Designing a nanobody against a Polynucleobacter DUF985 protein

The target was a DUF985 domain-containing protein from Polynucleobacter. Its site combined a short stretch bearing two prolines, several nearby aromatic side chains and part of a helix.

Target sequence: MPNNKTQTQTQTQTQTQIQEIVQRLELLPHPEGGFYREVYRAPLMIDVPTLNGTRPAYTSIYFLLPGNSFSAWHKVASDESWFFHSGCSLTIYMMNALGRLEEHILGPDASFQKMIPANTWFAARTNQPDSYSLVSCAVAPGFEFSDFELGRRQQLLDLFGEEYKAIIADLTRE

Starting binder, a 114-residue nanobody (VHH): QVQLVESGGGLVQVGGSLRLSCVVSGSDVKNYAIGWYRQAPGKRREMVADIFGKDITLYAGSVKGRFTISRDNAKKTSYLQMNNVKPEDTGVYYCRLVTLEEYWGQGTQVTVSS

Here is the predicted structure of the unmutated complex.
């Protein structure tokens, strides 16, 4: 948590880039990491029986992930697609339906988008600690915080076992 | 410069209540993330509660239902209302503000006695 000389110098250059993007796109910090802003919330409401209610047809955000942070393990009750825009590559870690870890890279020399299916535990981090990744995330049916579950370290260990202990510990905020 | 000053800590009996305050100077708190973390002796600092955006709140499972985070944007102050405190709530409570950078207060001690 305290800065060091190398982190401070590199962080200042990266902070300037991040500051420009945050200002231009009007992003806000998220306490679990990164910066976001909801760009769209569809006025069309649809019935979603699995959620016992209605949701916008879809929602989308900008999401900026600095290299000194991560998107902690979480689950959303709708499909979520990530679309790479700029910065360094990032890796999405997700636990598939068979309980196996998948790693998906988004970036300028990799895929530009990835869909994470509903009710899938996933996390993400940049692949360069002194950089950032800018993406958009679209959620359909649209996002509500009632659909969001933040993963706890012990919970995820109980679900997926010791094989994935390191990546679970690395990407939880306990 | 951004400064965070916690107050309201002290000794409280099991089952009692305490309200912590964090006053921010040099920055707004509106729309940013402001929260409370705690550290018991020999343990890692852990999240207790956060409030961000349009007053979206997150709580640690161990405090959900007992603690309430809030903020007063005009006073640039975050509050942590601690109810029904338990011995495991003992620790130093730190205020955290996230803007483009991360800022921490110096902490306020909470001691829960039986």
């Amino acid at each position: 948590m305290p800065n060091n000389k190398t982190q401070t110098q590199t962080q200042t250059q990266t902070q300037t880039q991040i500051q420009e993007i945050v200002q231009r796109l009007e992003l806000l910090p998220h306490p679990e990491g990164g910066f976001y802003r909801e760009v769209y919330r569809a006025p069309l409401m649809i019935d979603v029986p699995t959620l016992n209610g209605t949701r916008p047809a879809y929602t989308s955000i900008y999401f900026l992930l600095p290299g000194n942070s991560f998107s902690a393990w979480h689950k959303v009750a709708s499909d979520e697609s990530w679309f790479f825009h700029s910065g360094c590559s990032l890796t999405i870690y997700m636990m598939n339906a068979l309980g196996r870890l998948e790693e998906h890279i988004l970036g300028p020399d990799a895929s530009f988008q990835k869909m994470i299916p509903a009710n899938t535990w996933f996390a993400a981090r940049t692949n360069q600690p002194d950089s950032y990744s800018l993406v958009s995330c679209a959620v359909a049916p649209g996002f509500e915080f009632s659909d969001f579950e933040l993963g706890r370290r012990q919970q995820l260990l109980d679900l997926f076992g010791e094989e994935y202990k390191a990546i679970i510990a690395d990407l939880t905020r306990e | 410069q951004v400064q965070l000053v916690e107050s309201g800590g002290g000794l409280v009996q099991v089952g009692g209540s305490l309200r912590l305050s964090c006053v921010v100077s040099g920055s707004d708190v509106k729309n940013y993330a402001i929260g409370w973390y705690r550290q018991a002796p020999g343990k890692r600092r852990e999240m207790v509660a956060d409030i961000f955006g349009k007053d979206i709140t997150l709580y640690a499972g161990s405090v959900k239902g007992r603690f309430t985070i809030s903020r007063d944007n005009a006073k640039k102050t975050s509050y942590l209302q601690m109810n029904n405190v338990k011995p495991e709530d003992t620790g130093v409570y730190y205020c955290r503000l996230v803007t483009l950078e991360e800022y921490w207060g110096q902490g306020t001690q909470v001691t829960v006695s039986s």

Every structure here, and every gain, loss or neutral result, was a computational estimate rather than a measurement. Numbering runs sequentially along each chain and follows no antibody scheme.

At the start, the binder's CDR1 lay along target Leu28, Pro29 and Pro31. CDR2 met target Pro31, Tyr36 and Phe145, while CDR3 reached target Gln19, Pro29 and Phe35 and made a hydrogen bond to the Pro31 backbone. All substitutions below were in the binder, and each mutant was compared with the working design, meaning the best one up to that point.

1. The binder was modified through Phe52→Leu/Gly53→Asn in CDR2, and its predicted affinity fell sharply. Binder Phe52 had rested against target Pro31, Tyr36 and Phe145, with Gly53 just grazing that tyrosine. The mutant could not be placed reliably, so its contacts were unknown. Aromatic rings sit well against prolines and other rings, so losing one may have hurt, but so might replacing a flexible glycine.

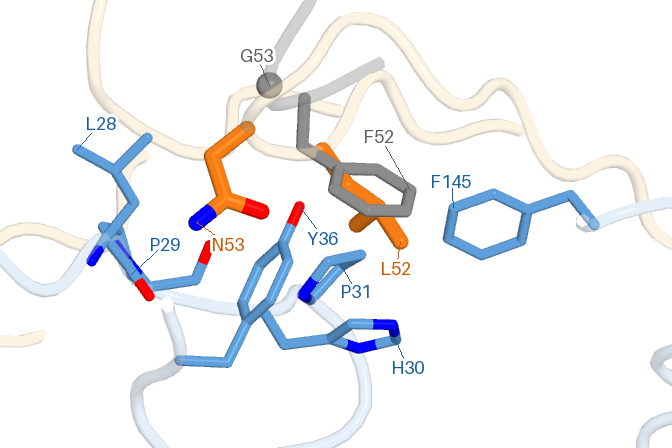
Phe52→Leu/Gly53→Asn laid onto the earlier design's pose, with old side chains in gray, new ones in orange and target residues, including Pro31, Tyr36 and Phe145, in blue. The close-ups each come from a single predicted structure, whose polar contacts are dashed; the description keeps to bonds found in a majority of the models.

2. The predicted outcome of Glu101→Leu in CDR3 was essentially no change in binding. The glutamate had no lasting contact, and the leucine only brushed target Gln15, probably burying too little surface to matter. The starting sequence remained the working design.

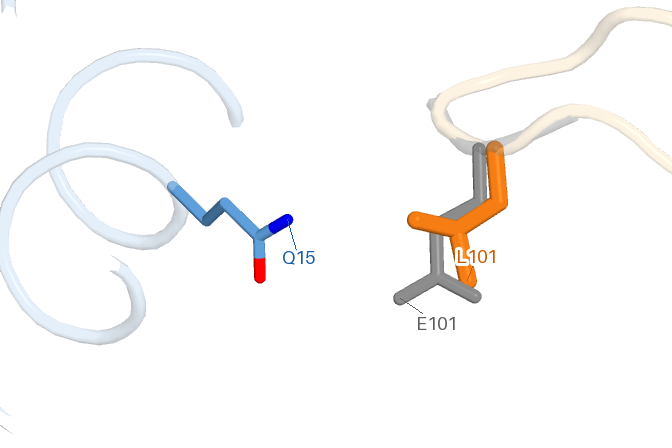
Glu101→Leu beside target Gln15.

3. Here's my read on Tyr32→Gly/Thr99→Val, in CDR1 and CDR3: probably a gain in affinity, going by the prediction. Binder Tyr32 had leaned on target Pro29, which the glycine hardly reached, and Val99 skimmed target Pro29 and Phe35 as the threonine had. The pose shifted, bringing binder Ala33 and Phe52 onto target Pro29, while binder Asp50 eased off target Pro31 and binder Phe52 left target Phe145. Removing the bulky tyrosine may have let the loops settle differently, though neither substitution was tested alone. Both were carried forward.

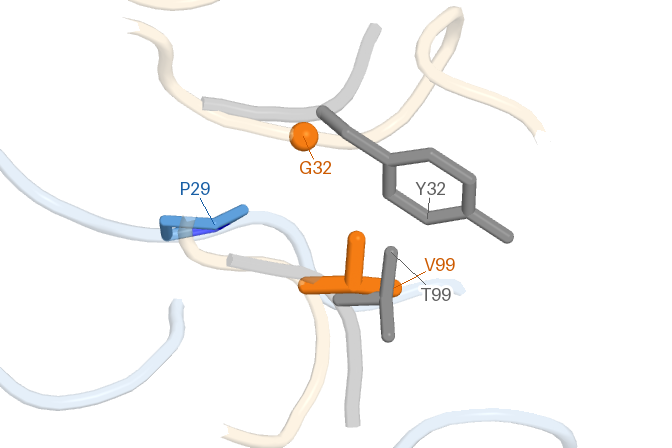
Tyr32→Gly/Thr99→Val with target Pro29.

4. Status of Glu101→Leu, retried on the new working design: predicted affinity retained. Where the glutamate had no steady partner, the leucine lay against target Gln9, and the pose moved. That contact, in a polar run of glutamines and threonines, brought no evident benefit, and the substitution was dropped.

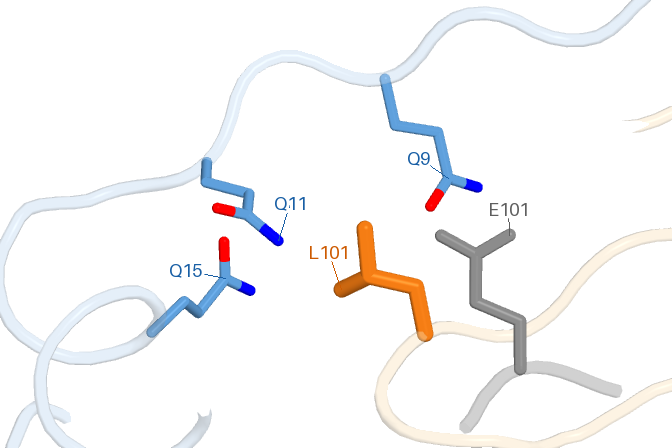
Glu101→Leu with target Gln9, Gln11 and Gln15.

5. Ile56→Asp in CDR2 was expected to raise affinity for the target. Both side chains sat against target Phe145, and aspartate is not an obvious partner for a phenyl ring. The contact changes were nearby: binder Phe52 returned to target Phe145 at the expense of Pro29 and His30, and binder Leu58 gained target Phe148. The benefit may therefore have been indirect, through better seating of CDR2 on the two phenylalanines. Asp56 joined the working design.

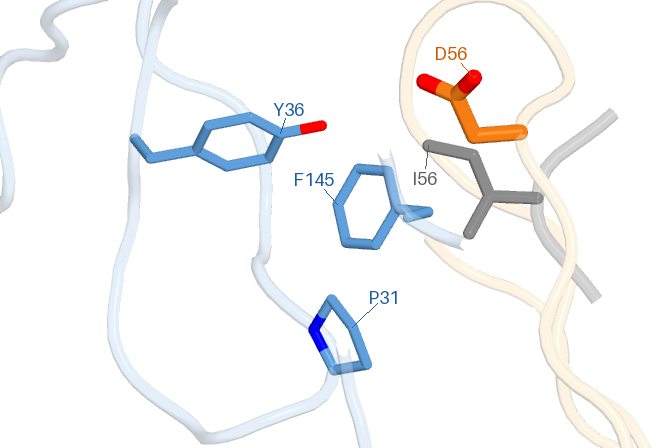
Ile56→Asp with target Pro31, Tyr36 and Phe145.

6. Following Asp50→Glu/Leu58→Phe in CDR2, the modelled complex showed severely impaired binding. The longer Glu50 pressed on target Pro31, which the aspartate had only grazed. Binder Leu58 had spanned target Pro31, Phe145 and Phe148, whereas the phenylalanine met Phe148 and Leu150. Enlarging both residues may have spoiled the fit around the proline, and neither was kept.

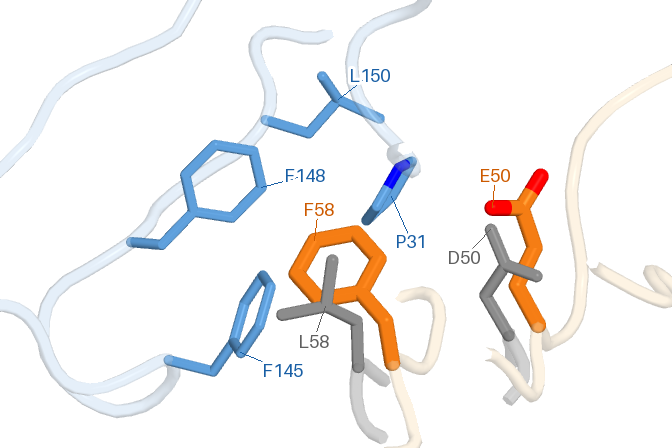
Asp50→Glu/Leu58→Phe with target Pro31, Phe145, Phe148 and Leu150.

7. With Ala33→Leu in CDR1, the binder's predicted affinity rose sharply. The alanine had rested on target Pro29 alone, while the leucine extended across Pro29, His30 and Pro31. A longer nonpolar side chain probably buried ring surfaces that a methyl group could not reach. As a lone substitution it could be credited with the gain, and it entered the working design.

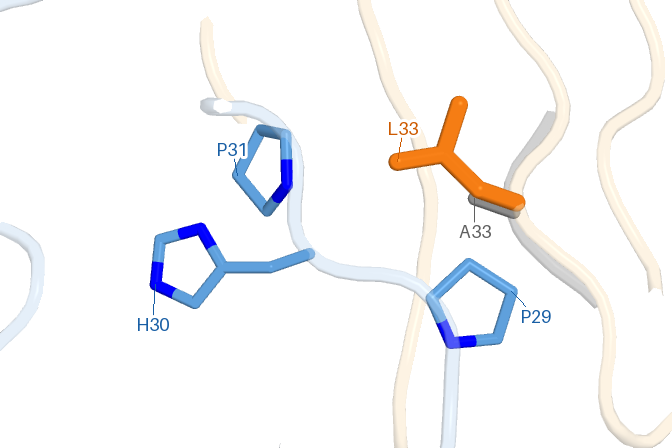
Ala33→Leu with target Pro29, His30 and Pro31.

8. The computed outcome of Val98→Pro in CDR3 was a large loss in binding. The valine had nestled against target Pro29, but the proline made only glancing contact. Proline also restricts the backbone and removes its amide hydrogen, so the loop's shape may have suffered along with the packing. Val98 stayed.

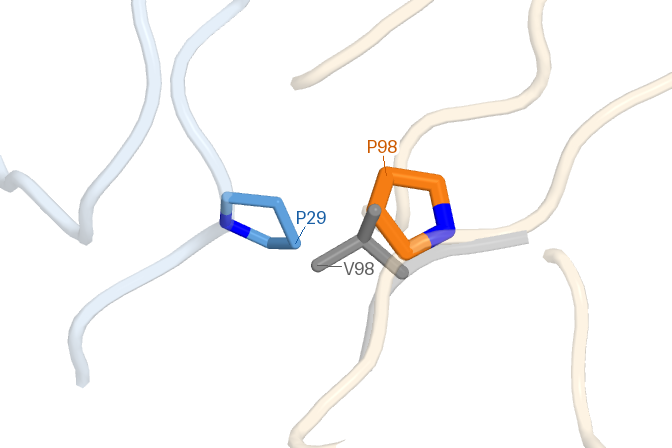
Val98→Pro beside target Pro29.

9. My read on the prediction for Gly32→Ser in CDR1: probably no real difference. Both residues only skimmed target Pro29, suggesting that the position accepted a small side chain and did not strictly need glycine. The working design kept Gly32.

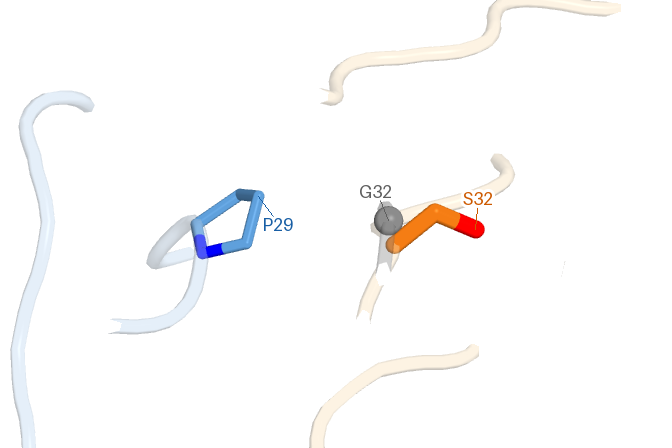
Gly32→Ser beside target Pro29.

10. Status of Asn31→Ser in CDR1: computed affinity about level with the working design. The asparagine had lain against target Leu28, while the shorter serine lightly touched Leu28 and Pro29. Loosening that contact apparently cost little, but there was no gain to carry forward.

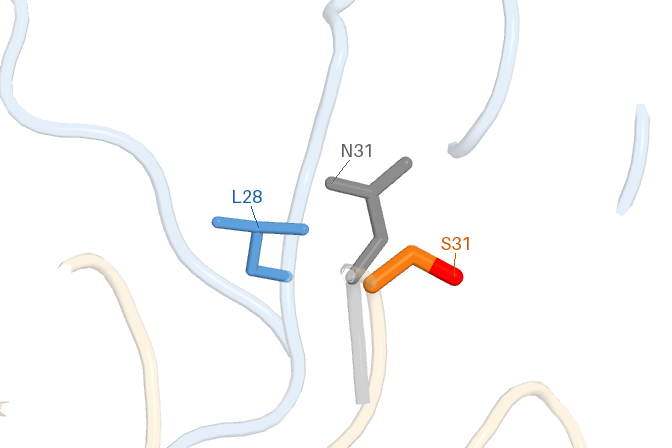
Asn31→Ser beside target Leu28.

11. Asn31→Lys was expected to leave affinity intact. The lysine kept the contact with target Leu28, plausibly through the hydrocarbon part of its side chain. With three different polar residues faring alike, binder position 31 looked tolerant of both length and an added positive charge. Asn31 remained.

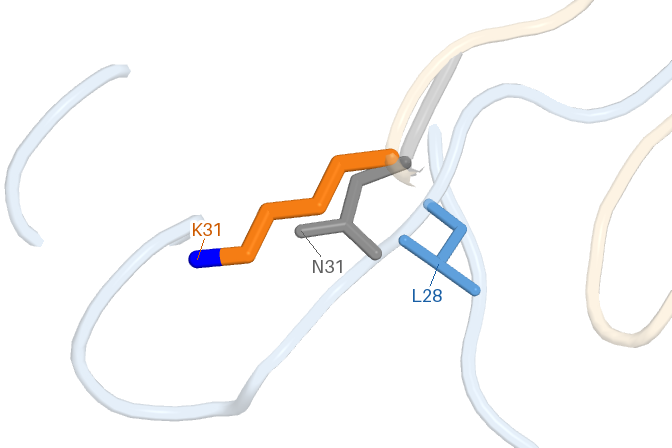
Asn31→Lys beside target Leu28.

12. Following Leu58→Phe on its own, the complex showed weaker predicted binding. The ring kept target Phe148 but traded Pro31 for Leu150, and binder Asp56 lost target Phe145. A new salt bridge between binder framework Arg44 and target Glu174 did not make up the difference. Leucine seemed the better fit and was retained. The loss was smaller than in mutant 6, hinting that Glu50 had added harm there, although the working design had changed in between.

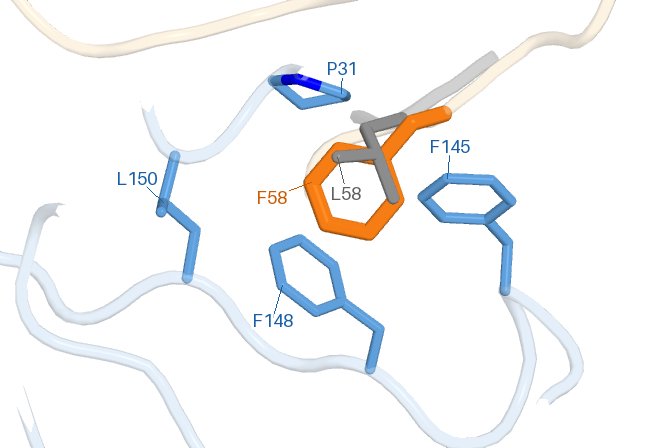
Leu58→Phe with target Pro31, Phe145, Phe148 and Leu150.

13. CDR3 was modified through Val99→Leu, and predicted affinity held steady. Either side chain made only slight contact with target Pro29 and Phe35. Binder Leu33 lost its contact with target His30 at no clear cost, so the flanking prolines may have been its more important partners. The substitution was not adopted.

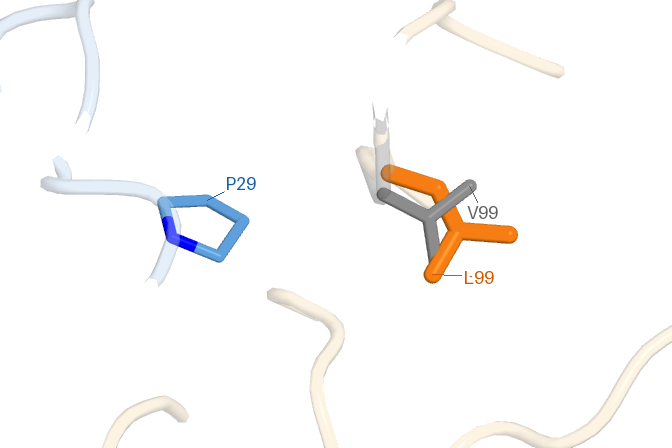
Val99→Leu near target Pro29.

14. The outcome of Glu101→Tyr for modelled binding was no appreciable change. Like the glutamate, the tyrosine only brushed target Gln15. Together with the leucine mutants, this suggested a peripheral position where extra nonpolar surface added little. Glu101 stayed.

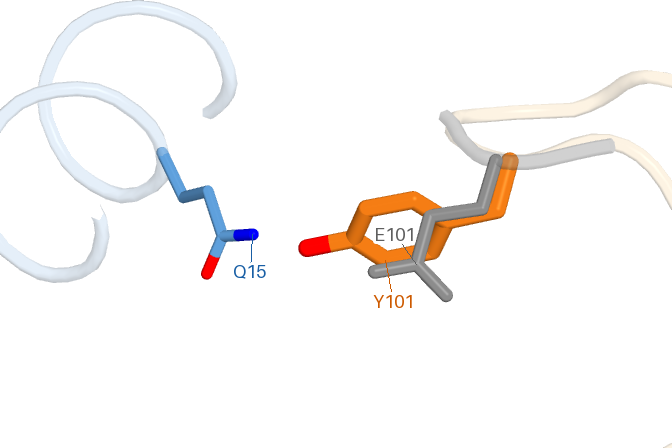
Glu101→Tyr beside target Gln15.

15. Here's my read on Phe52→Tyr/Val98→Ile: probably a large loss in affinity, as computed. Binder Tyr52 still met target Pro31 and Phe145, binder Ile98 still met target Pro29, and binder Leu58 added target Leu150. The contacts did not explain the drop. A poorly accommodated hydroxyl or extra methyl group was possible, but the two could not be separated, and both substitutions were discarded.

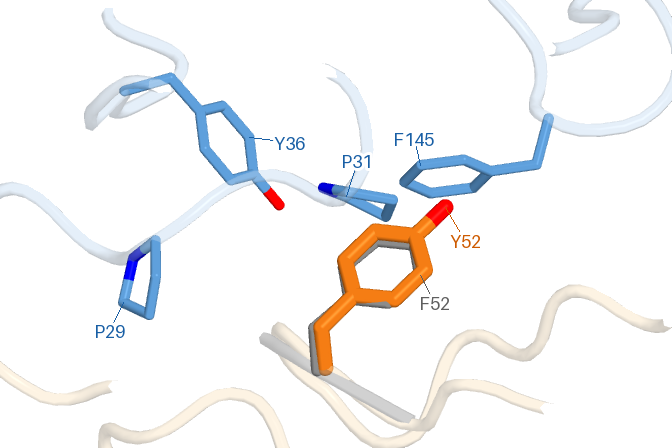
Phe52→Tyr with target Pro29, Pro31, Tyr36 and Phe145.

16. Status of Leu33→Ile/Arg96→Tyr, in CDR1 and CDR3: predicted affinity diminished versus the working design. The isoleucine covered target Pro29, His30 and Pro31 as the leucine had. Binder Arg96 had sat near the similarly charged target Arg173, and the tyrosine found no stable partner. Removing that repulsion might have been expected to help, so the contacts left the loss unexplained. Isoleucine's branching near the backbone or a structural role for the arginine could have been responsible. Neither substitution was kept.

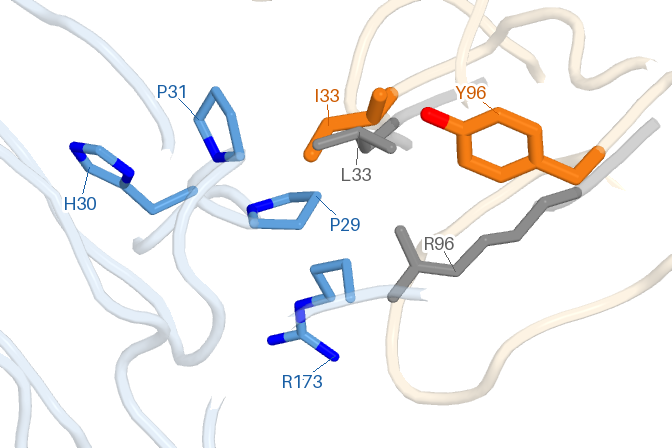
Leu33→Ile/Arg96→Tyr with target Pro29, His30, Pro31 and Arg173.

17. Asp56→Met/Leu100→Pro, in CDR2 and CDR3, was expected to lower affinity greatly. The methionine preserved the contact with target Phe145. Binder Leu100 had rested on Gln19 and Val22 in the target helix, whereas the proline lay on target Phe35, which binder Val98 also picked up. Losing the helix contact and constraining CDR3 was a plausible cause, though Met56 could have contributed. The working design was unchanged.

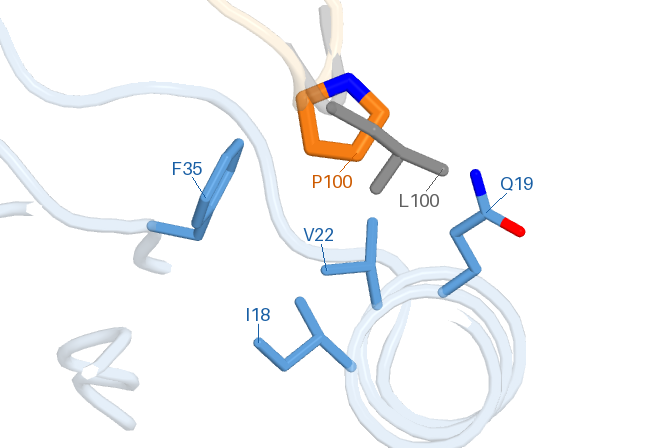
Leu100→Pro with target Ile18, Gln19, Val22 and Phe35.

The best design overall was mutant 7, which carried Tyr32→Gly/Ala33→Leu/Ile56→Asp/Thr99→Val. It was predicted to bind far better than the starting nanobody, and its interface was modelled with confidence.

Final sequence: QVQLVESGGGLVQVGGSLRLSCVVSGSDVKNGLIGWYRQAPGKRREMVADIFGKDDTLYAGSVKGRFTISRDNAKKTSYLQMNNVKPEDTGVYYCRLVVLEEYWGQGTQVTVSS

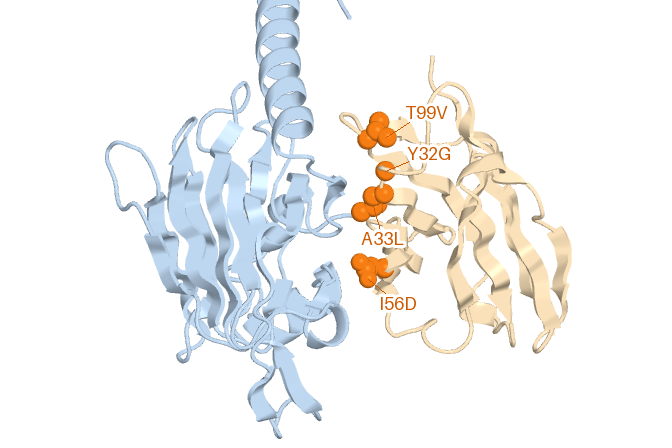
The whole final complex, with the target in pale blue, the binder in pale orange and the side chains that differ from the start as orange spheres.

What the predictions favored for this target was closely fitted nonpolar cover over its Pro29 to Pro31 stretch and its Phe145 and Phe148. On the binder, that meant leucine at 33 across the prolines, the clearest single gain, along with phenylalanine at 52, leucine at 58 and valine at 98. Leucine at 100 extended the interface to the target helix. Aspartate was preferred to isoleucine at 56, and a small residue at 32 was favored in combination with an aliphatic one at 99. Binder positions 31 and 101 accepted what was tried without benefit.

The predictions argued against proline at binder position 98 and phenylalanine at 58. They also disfavored the paired substitutions that replaced binder Asp50, Phe52, Arg96 or Leu100, although individual blame there remained uncertain. Even conservative pairs that preserved the contacts could fare badly, so exact side-chain shape appeared to matter more than added bulk.